# Reading a nanobody's interface with a beta-mannosidase Ig-fold domain

We began with a 124-residue nanobody that rested, mainly through CDR2 and CDR3, against a strand and adjoining loop of its target, a beta-mannosidase Ig-fold domain-containing protein from an Acidobacteriota bacterium. Every structure and outcome here was predicted by computer, and none was measured in an assay.

Target: MMFSRPEIKTEITAGEKGFKITLATDKVAKAVFLSGLSEEGRFVDNYFNLVPGKKTEIEFRANSKMSADEFRKKLKVRSLVDAFL

Starting binder: QVQLQESGGGLEQAGDSLRLSCAASGLTFSNDVAGWFRQAPGKEREFVAYINYSGTFTYYTNSVKGRFTISRDNAKNTVYLQMNSLKPEDTAVYYCARGDTDAGIPLGSDYDYWGQGTQVTVSS

Predicted starting complex, target first:
Amino acid sequence: MMFSRPEIKTEITAGEKGFKITLATDKVAKAVFLSGLSEEGRFVDNYFNLVPGKKTEIEFRANSKMSADEFRKKLKVRSLVDAFL
Amino acid sequence: QVQLQESGGGLEQAGDSLRLSCAASGLTFSNDVAGWFRQAPGKEREFVAYINYSGTFTYYTNSVKGRFTISRDNAKNTVYLQMNSLKPEDTAVYYCARGDTDAGIPLGSDYDYWGQGTQVTVSS
């Protein structure tokens, strides 16, 4: 599949004041960003280049308690390249 | 309160280098992202460069890619723009901006704080 996009997998675990998101990819994924939760809290950083074989971990600090199911439902993983397509 | 001050602008010849600095004051600014924007006379402000909070990700407008480098020193609350191989087309007022980690890279309206700007003029 010469034109297939990277598949980015996410693992979400409870953190001290929110969630930790672990990102992994099967192919190089440039300019990946997390969104969909601006009212619920704040990511400690954003925008990453992901490479196969390396995991990226990012923390989300929630404004108030929320379930992992609610977080997963709202979390969007996109790339700046895909945002133009 | 947060205030941003750009410095390092000036008059340069084409092919020269210049380094801009953007110092923040008002302290304890939560994790932020930073951008450089520029505005030439009679033109709209345009995005130049972006850096995330940790400094692990940068992004550049095409016309400066390979020539300009954004960096940051969080201990000094300062963001830099190293401008190499300057061209007359780089002539503009350069603005530093800071925003939330949710800020869209080229979207100036997503940045909460702006400096007053520093003039860069490049002659042929």
């Amino acid at each position: 599949m010469m034109f297939s996009r990277p598949e980015i997998k996410t693992e979400i675990t409870a953190g001290e004041k929110g969630f930790k998101i672990t990102l992994a990819t099967d192919k190089v994924a440039k300019a990946v960003f997390l969104s969909g939760l601006s009212e619920e809290g704040r990511f400690v950083d954003n925008y990453f280049n992901l490479v196969p074989g390396k995991k990226t971990e990012i923390e989300f600090r929630a404004n108030s308690k929320m379930s992992a199911d609610e977080f997963r439902k709202k979390l969007k993983v996109r790339s700046l390249v895909d945002a133009f397509l | 309160q947060v205030q941003l001050q750009e410095s390092g602008g000036g008059l340069e010849q084409a092919g020269d280098s210049l380094r801009l600095s953007c110092a923040a004051s008002g302290l304890t600014f939560s994790n932020d992202v930073a951008g450089w924007f520029r505005q030439a006379p009679g033109k709209e402000r345009e995005f130049v460069a972006y850096i995330n909070y940790s400094g692990t990700f940068t992004y550049y407008t095409n016309s400066v890619k390979g020539r300009f480098t954004i960096s940051r020193d969080n201990a000094k609350n300062t963001v830099y723009l190293q401008m190499n191989s300057l061209k007359p087309e780089d002539t503009a007022v350069y603005y530093c901006a800071r925003g939330d980690t949710d800020a869209g890279i080229p979207l100036g309206s997503d940045y909460d704080y702006w400096g007053q700007g520093t003039q860069v003029t490049v002659s042929s």

With each chain numbered sequentially, rather than by an antibody scheme, the site centred on target R42 through N49. Binder N52, Y53 and S54 gathered around target D45, while binder Y50, F57 and I105 lay against target Y47. Binder N31 and T101 hydrogen-bonded to the target's backbone, and binder D100 formed a salt bridge with target R42. Each mutant was made from the best design so far, which I'll call the incumbent.

## 1. S30K/F57L

Binder S30 had no steady partner, whereas F57 lay against target A31, Y47, F48 and N49. Against the target, the S30K/F57L form was predicted to perform far worse than the incumbent. No reliable binding arrangement emerged. Leucine may have been a poor replacement for a broad, flat ring, although the new lysine could also have contributed.

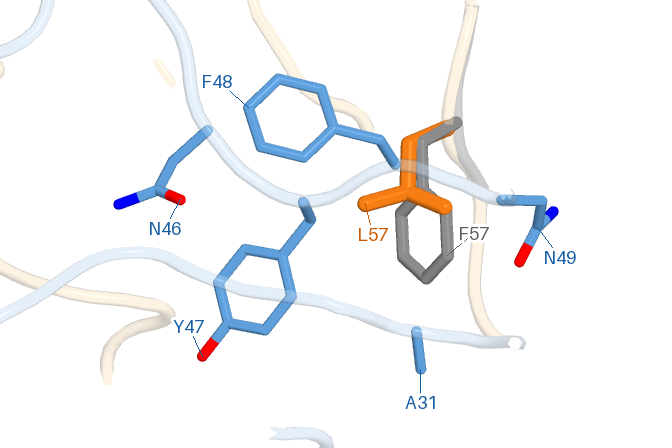
F57L overlaid on the incumbent's pose, with the old side chain gray, the new one orange, and target residues including A31, Y47 and N49 blue. Throughout, dashed lines are the polar contacts of just the one model drawn; the description keeps to bonds found in a majority of the models.

## 2. N52D/Y59I

Binder N52 touched target D45 and hydrogen-bonded to the backbone of N46 and Y47; binder Y59 rested on target L80. N52D/Y59I — predicted call: far worse. The binder's position became uncertain. One plausible reason was that aspartate lacked asparagine's side-chain hydrogen-bond donor and brought negative charge beside target D45.

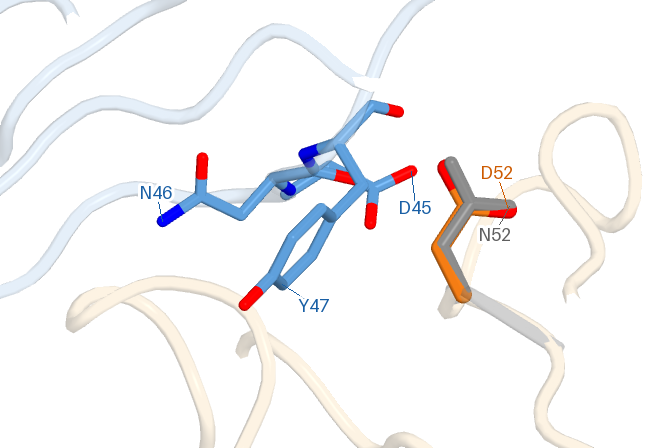
N52D overlaid on the incumbent's pose, beside target D45, N46 and Y47.

## 3. S54R/F57I

Binder S54 held target D45 through both backbone and hydroxyl, and binder F57 covered the patch around target Y47. The binder was altered by S54R/F57I, and its modelled grip was thereby greatly loosened. It found no dependable placement. Arginine's bulk may have outweighed any attraction to D45, or the missing ring may have mattered more.

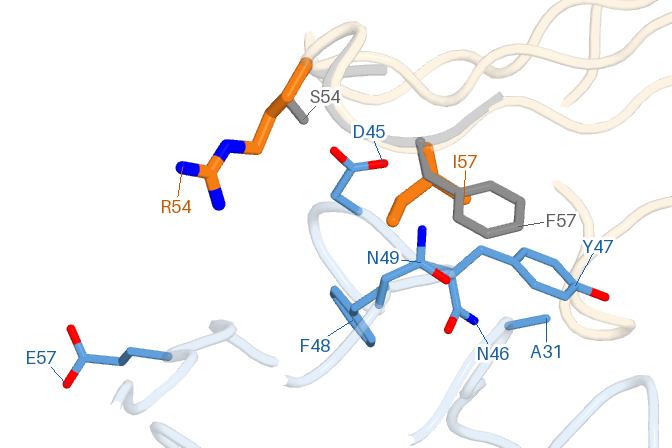
S54R/F57I overlaid on the incumbent's pose, near target A31, D45, Y47 and N49.

## 4. N52S/F57L

Both binder positions had engaged target Y47, N52 by a hydrogen bond to its backbone and F57 by packing. The N52S/F57L variant was expected to bind far less strongly, and no trustworthy complex emerged. Perhaps the smaller side chains no longer reached the target loop.

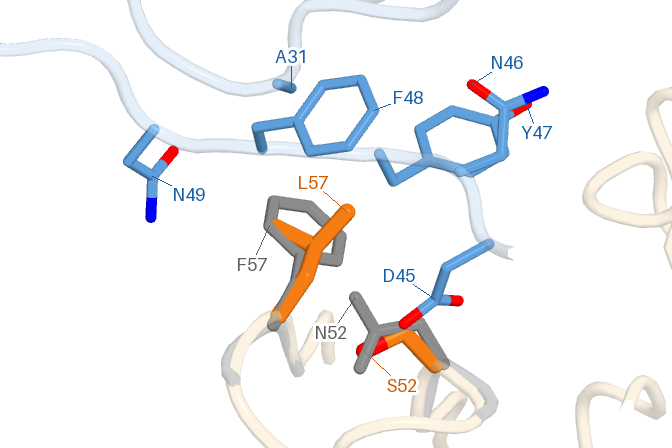
N52S/F57L overlaid on the incumbent's pose, with target A31 and D45 through N49.

## 5. F57L/T101E

Besides F57, the ring against target Y47, this mutant changed binder T101, which touched target D45 and hydrogen-bonded with F43 and N46. The F57L/T101E form performed far worse than the incumbent in prediction, leaving no contacts we could trust. A longer, acidic side chain near target D45 seemed unfavorable, but F57L clouded that reading.

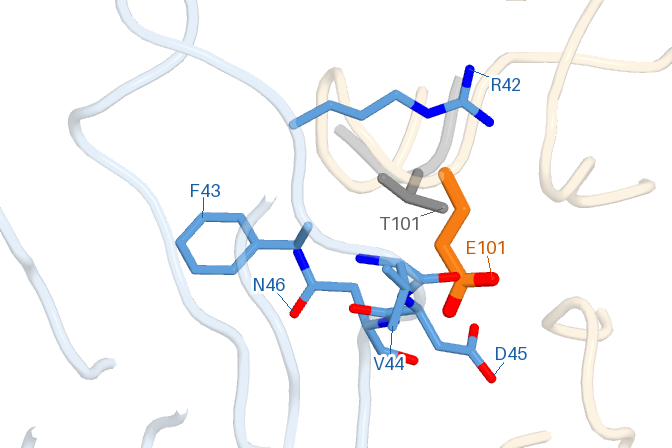
T101E overlaid on the incumbent's pose, along target R42 through N46.

## 6. D32N/N52S

Binder D32 only grazed target R42, while binder N52 bonded to the target loop's backbone. D32N/N52S — computed call: far worse, so the starting design remained the incumbent. The docking was unresolved. Every mutant lacking N52 had now fared badly, which suggested a role for its amide without isolating it.

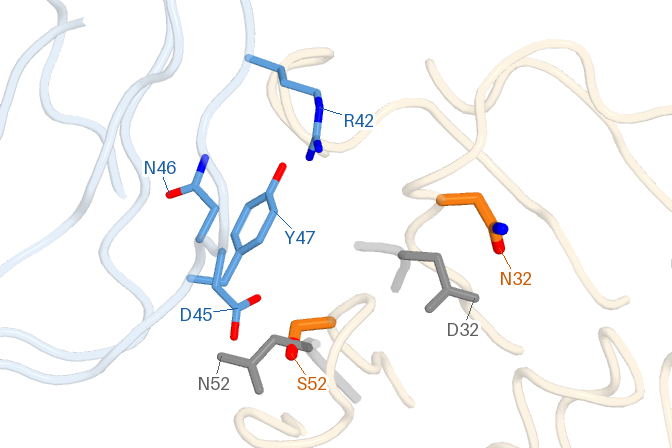
D32N/N52S with target R42, D45, N46 and Y47.

## 7. D102Y

Binder D102, in CDR3, made only glancing contact with target S38, F43 and N46. The binder was altered by D102Y. Its predicted grip was thereby tightened, and this mutant became the incumbent.

The tyrosine lay against target S35, L37, S38, G41, R42 and F43, and hydrogen-bonded to the backbone of L37 and G41. The backbone of binder I105 also gained a hydrogen bond to target Y47. Because this substitution came alone, we could credit it directly. Tyrosine probably suited the site because its ring covered surface that aspartate had left unused, while its hydroxyl could meet exposed backbone groups.

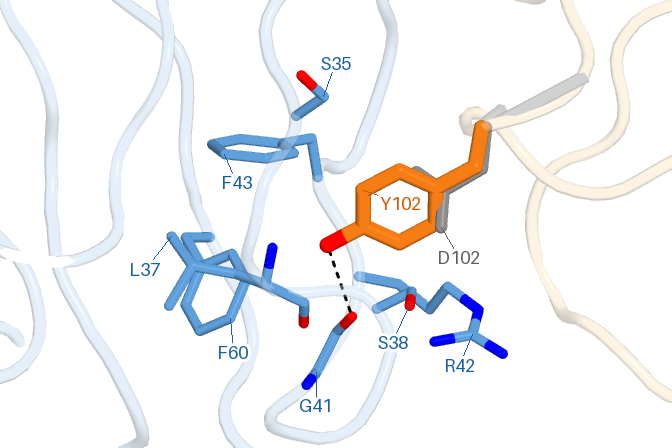
D102Y among target S35, L37, S38, G41, R42 and F43.

## 8. S54H/D100Y

With Y102 carried forward, binder S54 still bonded to target D45, and binder D100 still paired with target R42. The S54H/D100Y variant was predicted to bind far less strongly. It had no well-defined position on the target. Tyrosine could not preserve the salt bridge, and histidine may have crowded D45.

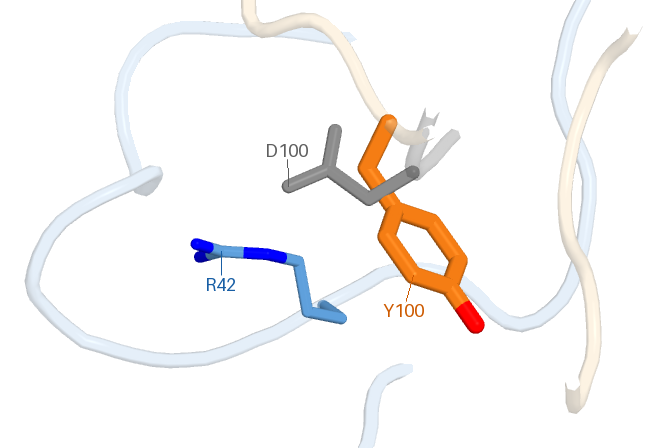
D100Y overlaid on the incumbent's pose, next to target R42.

## 9. D100N/T101I

These binder neighbours shared one stretch of the target: D100 met R42, and T101 met F43, D45 and N46. Against the target, the modelled D100N/T101I form performed far worse than the incumbent. Its placement was unreliable. The changes in size were modest, so I would suspect the lost charge, the lost hydroxyl, or both.

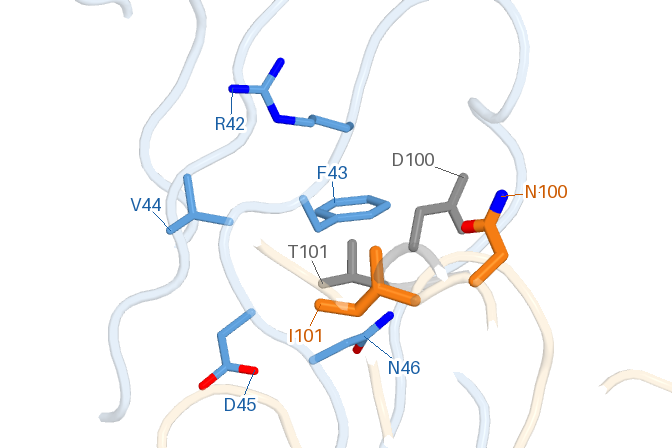
D100N/T101I alongside target R42 through N46.

## 10. Y53W/A103F

Binder Y53 bonded to target D45 through its backbone, and binder A103 brushed target F33 and Y47. Y53W/A103F — predicted call: far worse. No convincing complex formed. Both substitutions added bulk, and either could have displaced a binder loop; a light contact need not mean there is room to spare.

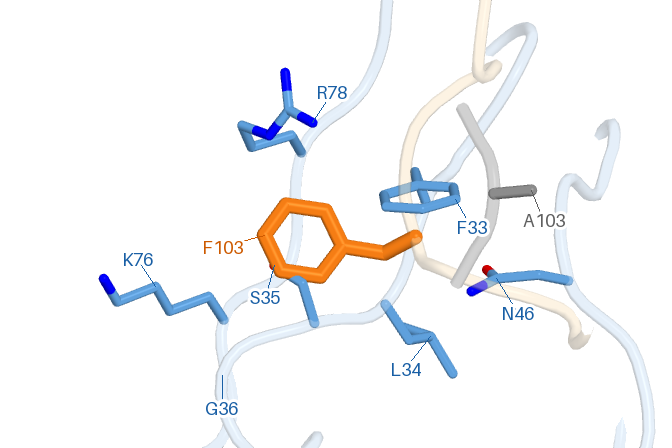
A103F overlaid on the incumbent's pose, near target F33, L34, S35 and N46.

## 11. A103G/I105S

Binder A103 skimmed target F33 and Y47, while binder I105 leaned on Y47 and bonded to it through the backbone. The binder was altered by A103G/I105S, and its computed grip was greatly loosened.

This time we could read the contacts. Both new residues touched the target only lightly. Binder F57 gained packing with target F48, binder Y59 with target V81, and binder G104 made a backbone hydrogen bond to target Y47. However, binder T101 lost its packing against target D45, and binder Y102 lost its packing against target S35 and its bond to L37. A more flexible CDR3 with less hydrophobic support had probably shifted.

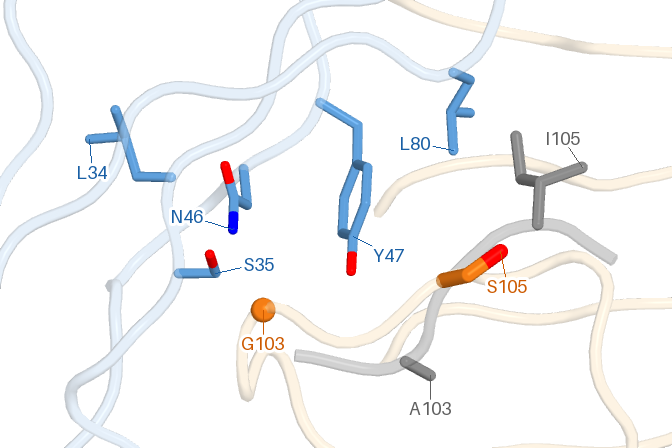
A103G/I105S with the old binder overlaid on the new pose, near target L34, S35, N46, Y47 and L80.

## 12. S54T/Y102R

Binder S54 bonded to target D45, and binder Y102 occupied the patch around target L37, G41 and F43. The S54T/Y102R variant was expected to bind far less strongly. Its orientation was left in doubt. Threonine's extra methyl may have crowded the loop, or arginine may have been unwelcome beside target R42.

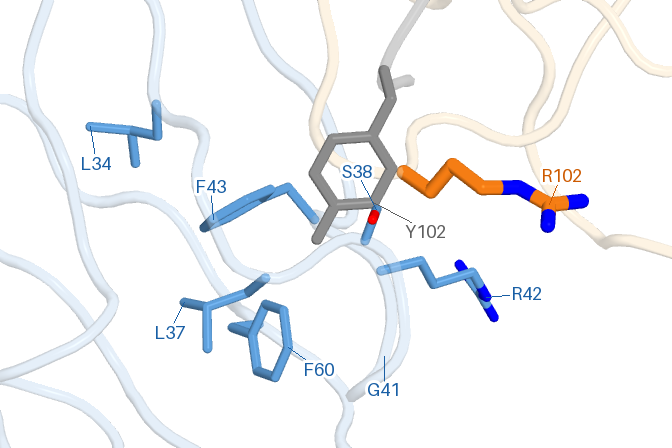
Y102R among target L37, S38, G41, R42 and F43.

## 13. Y102Q

Here binder Y102, with its broad packing and its bonds to target L37 and G41, changed alone. The Y102Q form was predicted to perform far worse than the incumbent.

Glutamine hydrogen-bonded to the backbone of target G36, L37, S38 and G41, but packed only against L37, S38 and F43. Binder D100 also lost its packing and salt bridge with target R42. Extra hydrogen bonds apparently could not replace the ring, which may have helped hold that neighbouring charge pair in place.

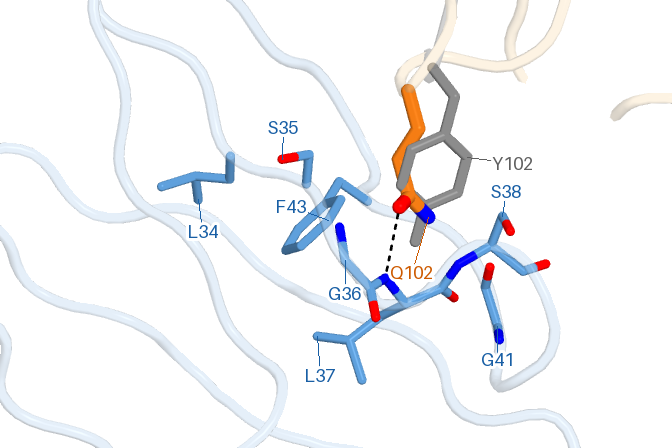
Y102Q with target G36, L37, S38, G41 and F43.

## 14. S54W

Binder S54 offered both its backbone and its small hydroxyl side chain to target D45. S54W — computed call: far worse. No credible binding geometry remained, and this time one substitution was responsible. Together with the arginine, histidine and threonine mutants, it suggested that this position needed serine's compact hydrogen-bonding geometry.

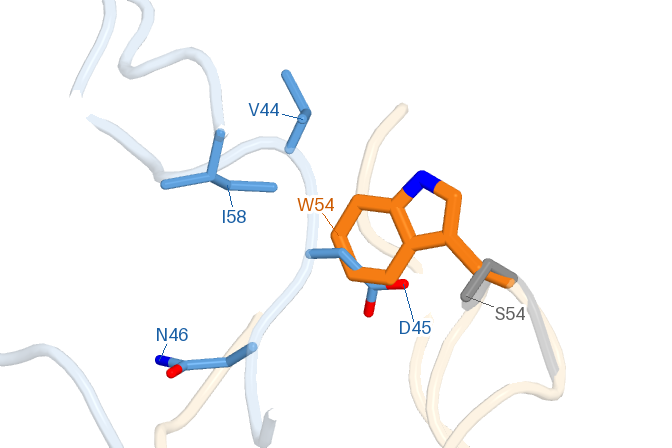
S54W overlaid on the incumbent's pose, near target V44, D45, N46 and I58.

## 15. F57N/Y102F

Binder F57 lay against target A31, Y47 and N49, and binder Y102 reached the backbone of target L37 and G41. The binder was altered by F57N/Y102F, and its predicted grip was sharply loosened. The complex was too uncertain to interpret. One site had lost a ring and the other a hydroxyl, and we could not separate their costs.

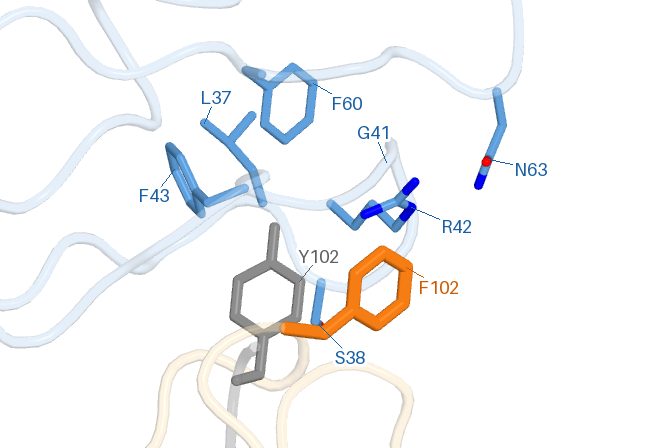
Y102F beside target L37, S38, G41, R42 and F43.

## 16. S30E/I105F

In the incumbent, binder S30 hydrogen-bonded to target R61, and binder I105 met target Y47 through packing and a backbone bond. The S30E/I105F variant was predicted to bind more strongly, and it became the incumbent.

Binder E30 formed a salt bridge with target R61. Binder F105 lay against target Y47, though without the backbone bond, and binder Y102 lost its packing against target L37. The new charge pair, the meeting of aromatic rings, or both presumably outweighed those losses; neither substitution was tried alone.

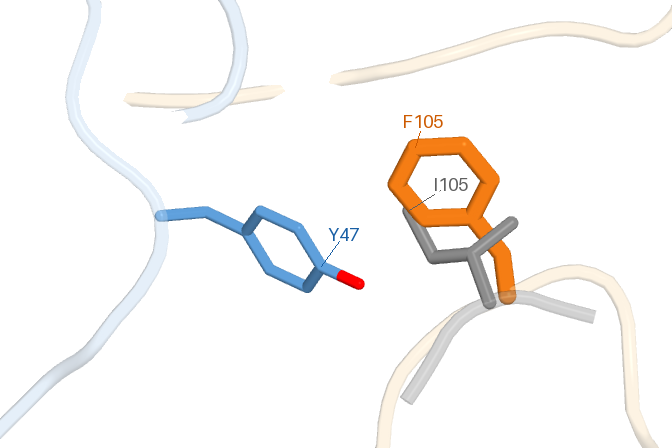
I105F next to target Y47.

## 17. Y59N/T101I

By now binder Y59 had no persistent contact, while binder T101 still engaged target F43, D45 and N46. Against the target, the Y59N/T101I form was computed to perform far worse than the incumbent. It could not be placed reliably. Since T101I had also appeared in an earlier setback, losing the hydroxyl's bond to the backbone of target F43 seemed the likelier cause.

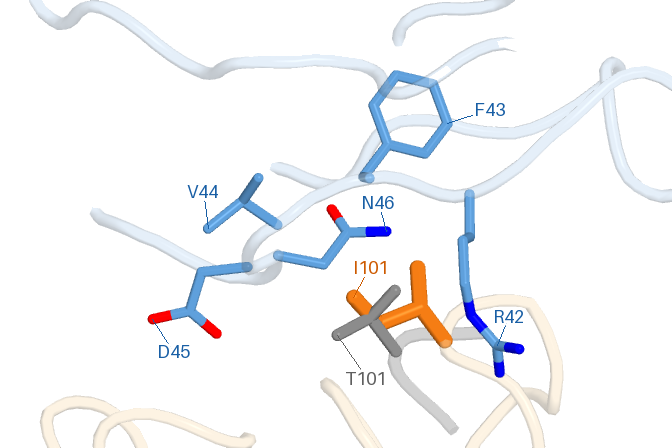
T101I alongside target R42 through N46.

## What this target wants

The best design was S30E/D102Y/I105F. It was predicted to bind far better than the start, with a confidently modelled interface.

Final binder: QVQLQESGGGLEQAGDSLRLSCAASGLTFENDVAGWFRQAPGKEREFVAYINYSGTFTYYTNSVKGRFTISRDNAKNTVYLQMNSLKPEDTAVYYCARGDTYAGFPLGSDYDYWGQGTQVTVSS

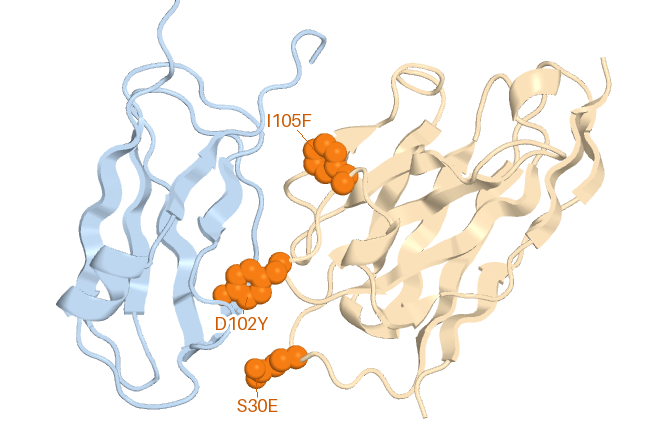
The whole final complex, with the target pale blue, the binder pale orange, and the side chains of S30E/D102Y/I105F as orange spheres.

So what did the predictions favor? The clearest gain was tyrosine at binder position 102, combining a ring against target R42 and F43 with hydrogen bonds to the backbone of L37 and G41. The clearest residue to keep was the small serine at binder position 54, facing target D45.

The remaining preferences rested on paired substitutions and were less certain. The predictions favored an amide at binder position 52 and a hydroxyl at 101 for the target's backbone, aromatic rings at binder 57 and 105 around target Y47, and acidic side chains at binder 30 and 100 opposite target R61 and R42, respectively. Binder N31 and Y50 kept their contacts but were never varied.

The predictions disfavored mutants that brought bulk or negative charge close to target D45, removed the ring from binder position 57 or 102, or trimmed binder 103 and 105 together. Overall, they favored preserving the compact polar core and adding aromatic packing and complementary charge around it.